The target is an ESAT-6-like protein from an unclassified Leucobacter.

Target sequence: MGQLSELASALDSGSSGISTQLANLDAQVQQLLQLWSGDAQQSYALAQAAASGSLERMRQLLHLIAVAAQEVAEQYGASDRTVAEQFV

Starting minibinder sequence: MKSLKEYLDEAKKEFKELAEDADESEEKIVESYLKEAEEDMPEDVKELFEKIKKTEKNLLKYAKELLN

The two are predicted to dock like this:
Amino acid sequence: MGQLSELASALDSGSSGISTQLANLDAQVQQLLQLWSGDAQQSYALAQAAASGSLERMRQLLHLIAVAAQEVAEQYGASDRTVAEQFV
Amino acid sequence: MKSLKEYLDEAKKEFKELAEDADESEEKIVESYLKEAEEDMPEDVKELFEKIKKTEKNLLKYAKELLN
Repeated sequence: MGQLSELASALDSGSSGISTQLANLDAQVQQLLQLWSGDAQQSYALAQAAASGSLERMRQLLHLIAVAAQEVAEQYGASDRTVAEQFV
Repeated sequence: MKSLKEYLDEAKKEFKELAEDADESEEKIVESYLKEAEEDMPEDVKELFEKIKKTEKNLLKYAKELLN
């Protein structure tokens, strides 16, 4: 039970950290695209968007796993409360 | 509903596939971009590109380690 809650917390923290760094990455890419007007800019922008999209989907998966782990941890906690009430 | 283990196994498989796609995209970015634009790139553009590359590499490594 504690390990499941610790996993949820670690993945949630990790997902949040990745979200912050993806925002930084997006800002850096926007700066690059403003400074660079060469013919390859469009091809770069598409390839960069694909890489960023894969990273964002990976972040979303980490968040979804964190939510699922937390829900299971809470369900065990609610079950423990129900068992305790039977003895009161 | 799937067990947490089954859900995690499926998520790890999708995660691995996404990581491979990101690695491929990064390699293509570096190869095509540097090959075609290196000599025309101002120093501040090169510096920003290197920051972006480092950020992506570090993020991908970190994400892989979280589900290790």

All structures and outcomes described here were predicted by computation rather than measured.

The first variant changed Phe49 to Met and Leu67 to Phe in the binder's second helix. Phe49 had rested against target Tyr44, and Leu67 against target Leu62 and Ile65. Predicted binding was far worse than that of the starting design, which remained the parent sequence. The binder could no longer be placed reliably on the target, and either swap could have been responsible.

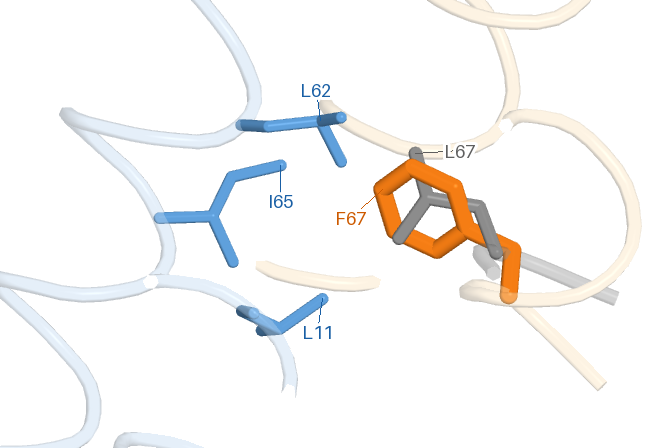
Leu67 to Phe, with the old side chain gray, the new one orange, and target Leu11, Leu62 and Ile65 blue. These views use one predicted model apiece and draw its polar contacts as dashes; only those that persist from model to model count as bonds in the text.

Binder Phe49 to Asp replaced the ring beside target Tyr44 with a small acid. Compared with the parent sequence, this variant showed essentially no change in predicted affinity and was not kept. Asp49 still touched Tyr44 and added a hydrogen bond to it, which may have compensated for the missing ring.

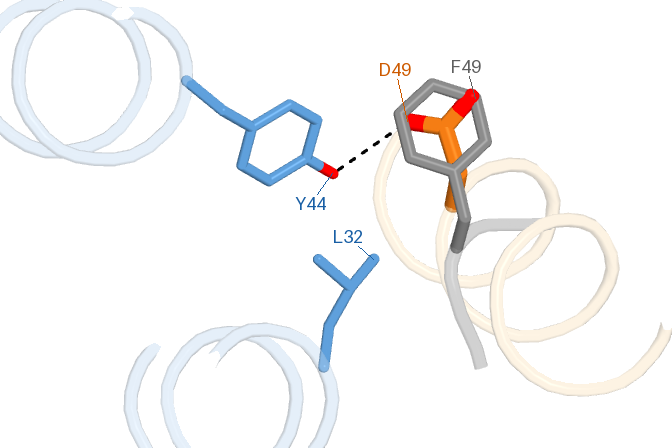
Phe49 to Asp, with target Leu32 and Tyr44.

Binder Tyr62 to Leu altered a second-helix residue lying over target Gly14 and Ile18. With this swap, predicted affinity fell. Leu62 reached Ile18 but not Gly14, although binder Thr55 gained a hydrogen bond to target Gln28. Glycine leaves a hollow on a helix surface, which the broad ring probably covered better.

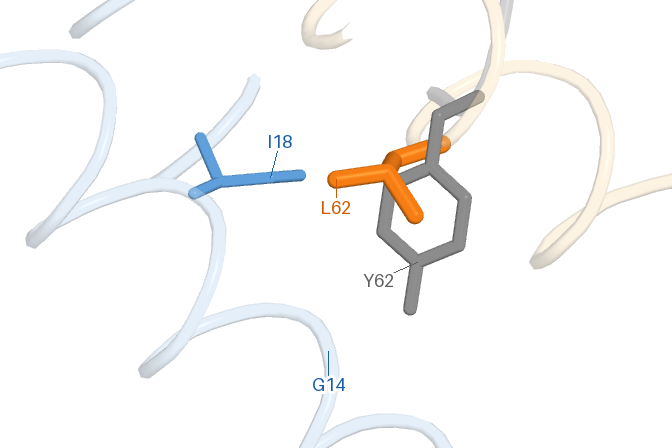
Tyr62 to Leu, with target Gly14 and Ile18.

Val45 to Tyr and Leu67 to Tyr changed both ends of the binder's second helix. Val45 had touched target Leu32, Leu35 and Trp36, and Leu67 target Leu62 and Ile65. The pair was strongly unfavorable for predicted binding. No dependable complex emerged, perhaps because one or both sites lacked room for a ring.

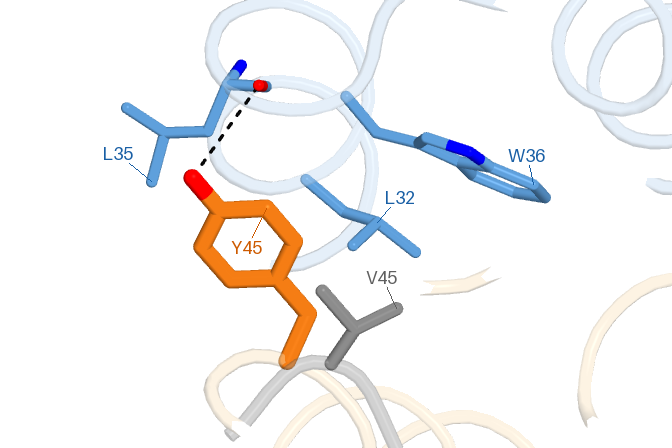
Val45 to Tyr, with target Leu32, Leu35 and Trp36.

In the binder's first helix, Glu14 to Val was combined with Ala19 to Leu. Glu14 had formed a salt bridge with target Arg57 and leaned on target Leu61, while Ala19 grazed target Met58. Introducing these swaps greatly decreased predicted affinity. The binder's placement became uncertain, possibly through loss of the charge pair, crowding at position 19, or both.

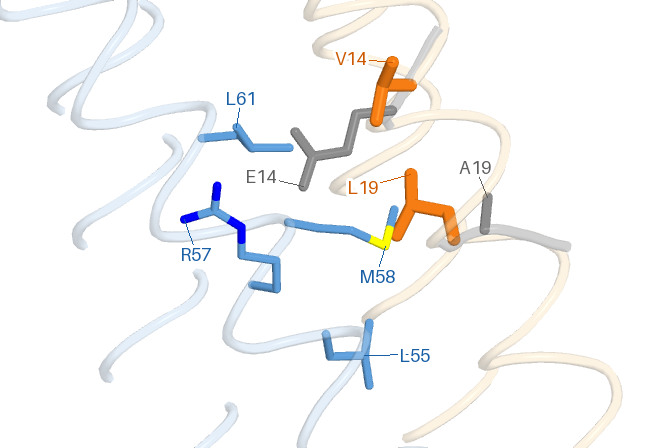
Glu14 to Val and Ala19 to Leu, overlaid on the parent's pose, with target Arg57, Met58 and Leu61.

Leu48 to Asn and Leu60 to Ala removed two leucines from the binder's second helix. The former had contacted target Gln28, Gln31 and Leu32, the latter target Leu55 and Met58. Modelled binding was far worse than that of the parent sequence, with no trustworthy arrangement of the chains. Both swaps gave up hydrophobic surface, a plausible cause, but their effects could not be separated.

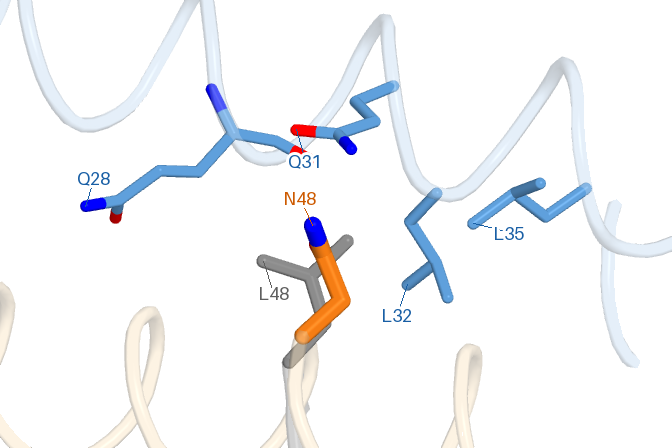
Leu48 to Asn, with target Gln28, Gln31, Leu32 and Leu35.

Binder Glu14 to Ile changed only the partner of target Arg57 and Leu61. Relative to the parent sequence, the variant showed a loss of predicted affinity. Its contacts could not be assigned with confidence. Isoleucine, like valine, offers hydrophobic surface but cannot pair with arginine, so the salt bridge probably mattered.

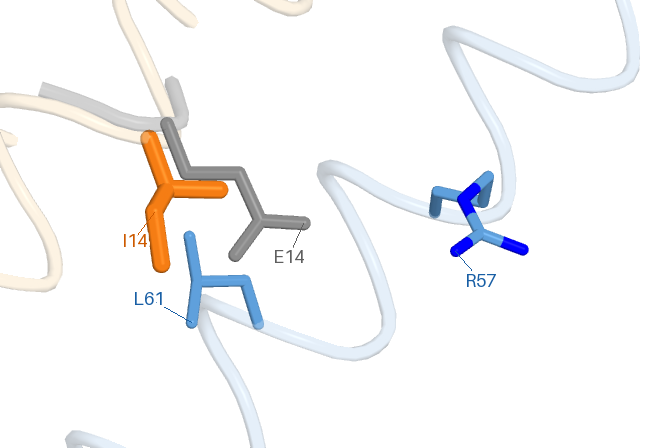
Glu14 to Ile, with target Arg57 and Leu61.

The next variant combined Tyr7 to Leu in the binder's first helix with Glu56 to Asp and Leu59 to Ile in its second. Tyr7 had touched target Ile65 and Ala68, and Glu56 had met target Leu25 while hydrogen bonding to target Gln48. Leu59 had sat among target Ile18, Gln21, Leu22 and Leu55. With these swaps, predicted affinity rose, and the variant became the parent sequence.

Leu7 only brushed target Ala68, Asp56 preserved both of glutamate's contacts, and Ile59 traded target Ile18 for Leu25. Elsewhere, binder Thr55 gained a hydrogen bond to target Gln28, and binder Leu18 lost touch with target Ser54. The second helix may have settled more snugly, though no single swap could be credited.

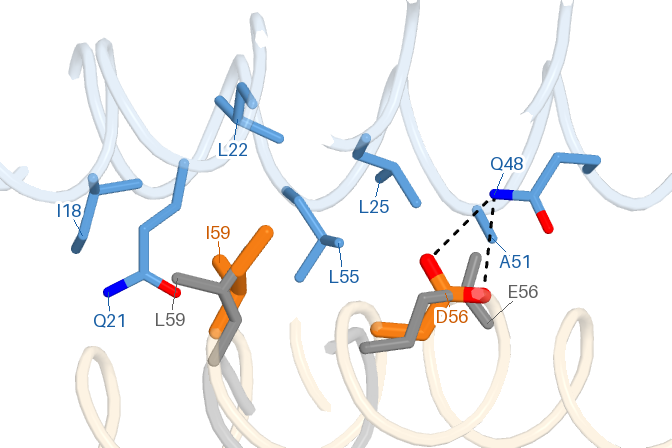
Leu59 to Ile and Glu56 to Asp, with target Ile18, Gln21, Leu22, Leu25, Gln48 and Leu55.

Binder Leu18 to Thr shortened a first-helix side chain lying against target Arg57 and Met58. The swap was favorable for predicted binding and joined the parent sequence. Thr18 kept both neighbors and restored contact with target Ser54, while binder Leu4 lost target Ala68. A small, partly polar residue probably suited this mixed polar and hydrophobic patch.

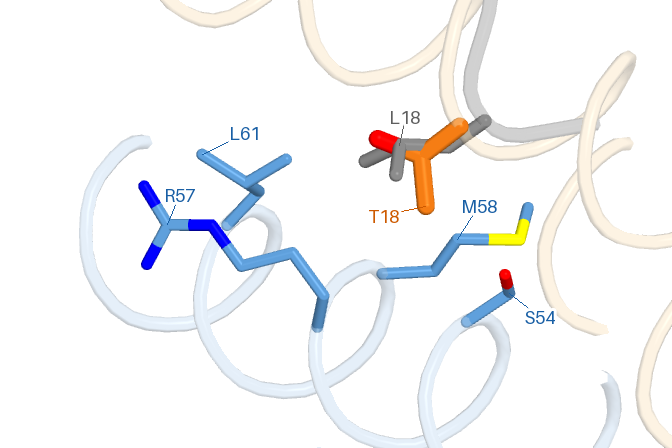
Leu18 to Thr, with target Ser54, Arg57, Met58 and Leu61.

Binder Ala11 to Leu, Leu48 to Val and Phe49 to Leu came together. Ala11, in the first helix, had faced target Ile65, Leu48 target Gln31 and Leu32, and Phe49 target Tyr44. Introducing the three sharply decreased computed affinity. Without a reliable bound structure, added bulk on one helix could not be distinguished from lost bulk on the other as the cause.

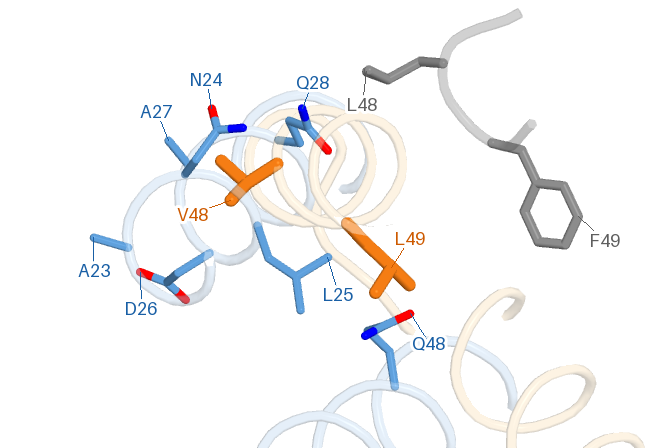
Leu48 to Val and Phe49 to Leu, overlaid on the parent's pose, with target Leu25, Gln28 and Gln48.

Leu8 to Glu and Ala19 to Ile both lay in the binder's first helix, where Leu8 had contacted target Ile65 and Ala68, and Ala19 target Met58. Binding was predicted to be much worse than that of the parent sequence, and no clear binding mode remained. Burying a charge against hydrophobic residues is costly, and isoleucine may also have crowded the methionine.

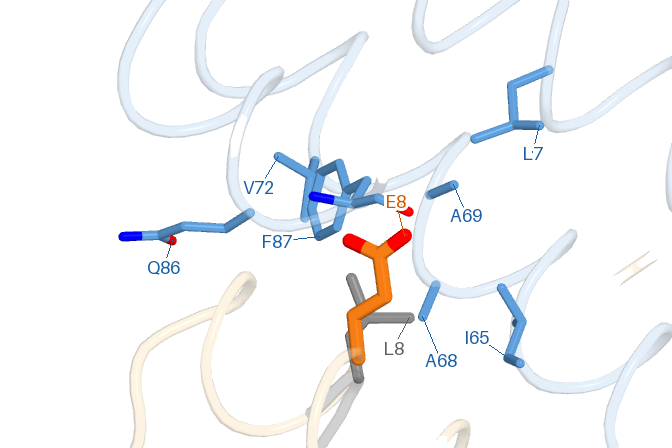
Leu8 to Glu, overlaid on the parent's pose, with target Ile65, Ala68, Val72 and Phe87.

Another variant carried binder Ala22 to Asn, Val45 to Trp and Phe49 to Tyr. Ala22, in the first helix, had skimmed target Ser54 and Leu55. Val45 had nestled against target Leu32, Leu35 and Trp36, and Phe49 against target Tyr44. Compared with the parent sequence, it showed a large loss of predicted affinity and could not be confidently positioned. A large ring at position 45 was again a suspect, though it had not been tested alone.

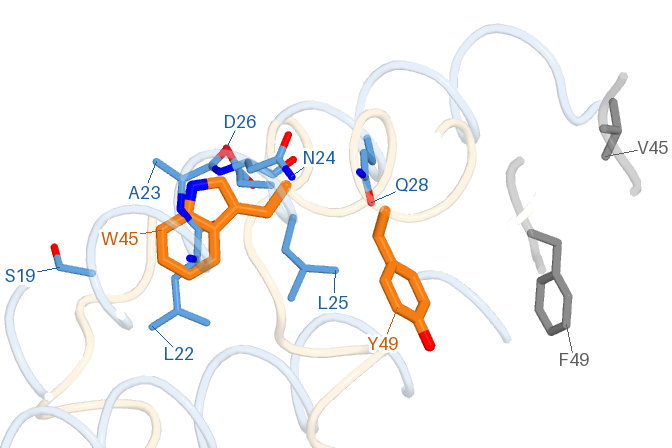
Val45 to Trp and Phe49 to Tyr, overlaid on the parent's pose, with target Leu22, Leu25 and Gln28.

Binder Ala11 to Leu was then made alone, opposite target Ile65. With this swap, predicted affinity fell steeply. No convincing complex formed, suggesting that the helices approached too closely here to admit leucine. This swap could by itself have accounted for the earlier result when it accompanied changes at positions 48 and 49.

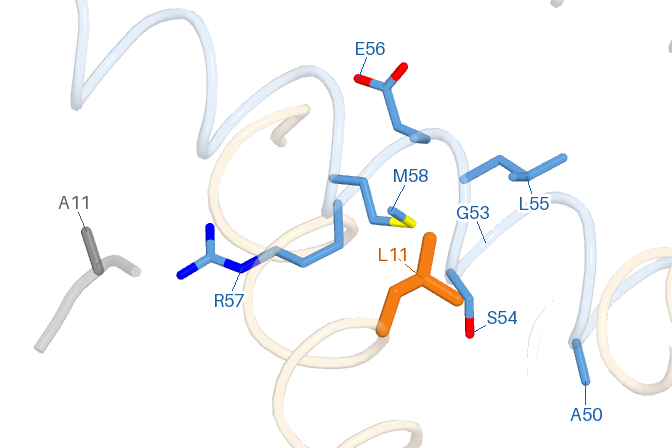
Ala11 to Leu, overlaid on the parent's pose, with target Ser54, Arg57 and Met58.

Binder Phe15 to Leu replaced a first-helix ring that had spanned target Met58, Leu61 and Leu62. The swap was highly unfavorable for modelled binding and left the binder's position unresolved. Because leucine is also hydrophobic, the ring's size and shape were probably what this patch needed.

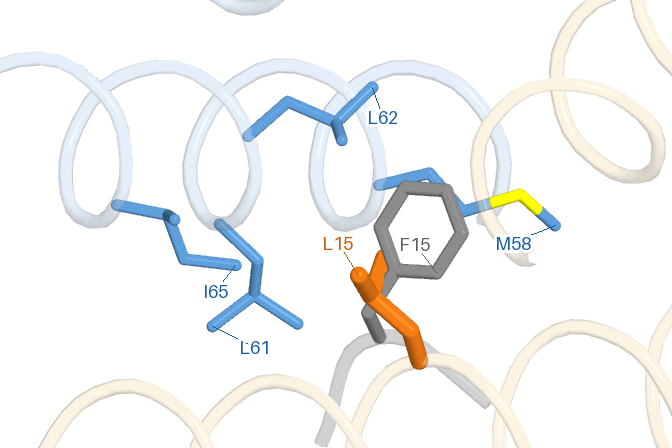
Phe15 to Leu, with target Met58, Leu61, Leu62 and Ile65.

Ser25 to Ala and Asp56 to Asn changed one residue in each binder helix. Ser25 had adjoined target Ala50 and Ala51, while Asp56 touched target Leu25 and hydrogen bonded to target Gln48. Introducing both increased predicted affinity, and they were carried into the parent sequence.

Ala25 kept the same neighbors, Asn56 retained the hydrogen bond but lost the Leu25 contact, and binder Phe49 reached target Leu32. Removing a hydroxyl beside two alanines may have eased burial, as may replacing a charge with a neutral amide, but neither effect was isolated.

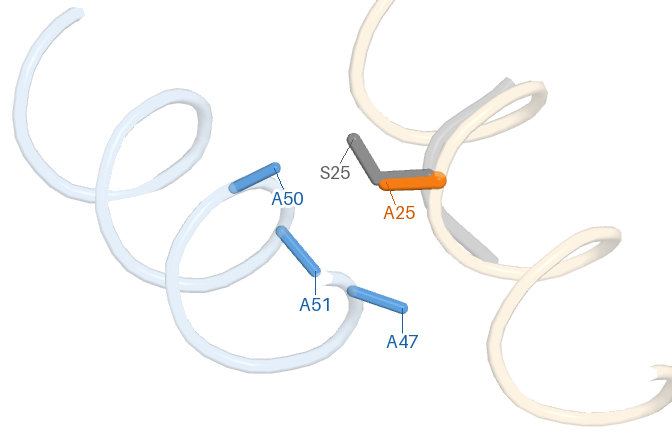
Ser25 to Ala, with target Ala47, Ala50 and Ala51.

Binder Leu66 to His altered a residue near the end of the second helix, against target Gly14 and Leu62. Predicted binding was far worse than that of the parent sequence. His66 kept both partners, and the scattered contact changes elsewhere did not explain the drop. A polar ring may have been poorly suited to this nonpolar site.

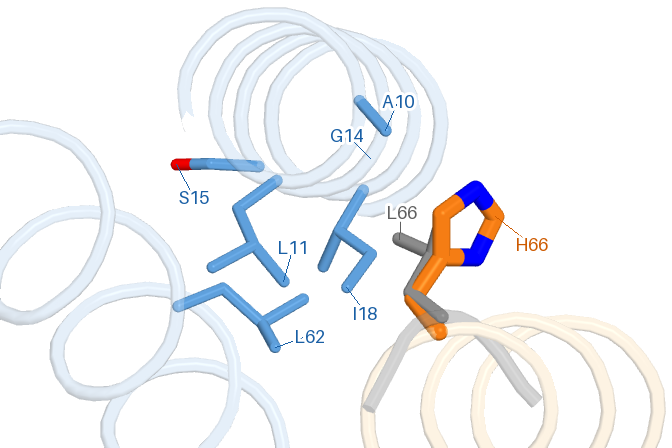
Leu66 to His, with target Leu11, Gly14, Ile18 and Leu62.

The best design carried Tyr7 to Leu, Leu18 to Thr, Ser25 to Ala, Glu56 to Asn (by way of Asp) and Leu59 to Ile. It was predicted to bind far better than the starting design, with a confidently modelled interface.

Final sequence: MKSLKELLDEAKKEFKETAEDADEAEEKIVESYLKEAEEDMPEDVKELFEKIKKTNKNILKYAKELLN

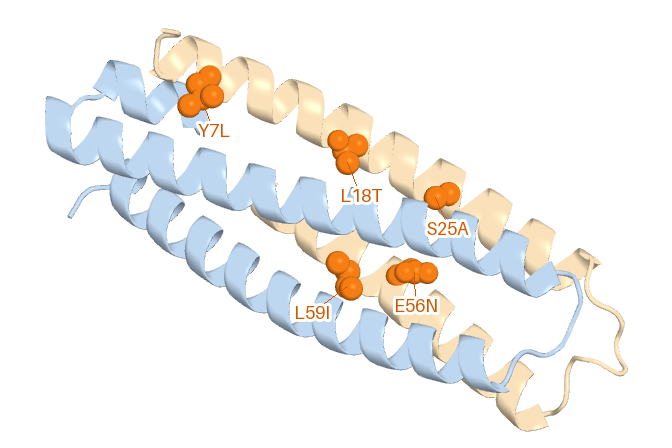
The final complex, with the target pale blue, the binder pale orange, and side chains that differ from the start as orange spheres.

Along the binder's first helix, the predictions favored a large aromatic at position 15 against target Met58, Leu61 and Leu62, a small alanine at 11 against target Ile65, and an acid at 14 paired with target Arg57. Threonine was preferred to leucine at 18. Along the second helix, they favored tyrosine at 62 and leucine at 66, both covering target Gly14, while position 49 accepted either phenylalanine or a hydrogen-bonding aspartate beside target Tyr44. Binder Leu7, Ala25, Ile59 and Asn56, with its hydrogen bond to target Gln48, were supported only in combinations.

The predictions argued against enlarging binder Ala11, shrinking Phe15 or Tyr62, making Glu14 hydrophobic, or putting histidine at 66. On the weaker evidence of combined swaps, they also favored keeping leucines at 8, 48 and 60, keeping position 19 small, and avoiding aromatic rings at 45 and 67.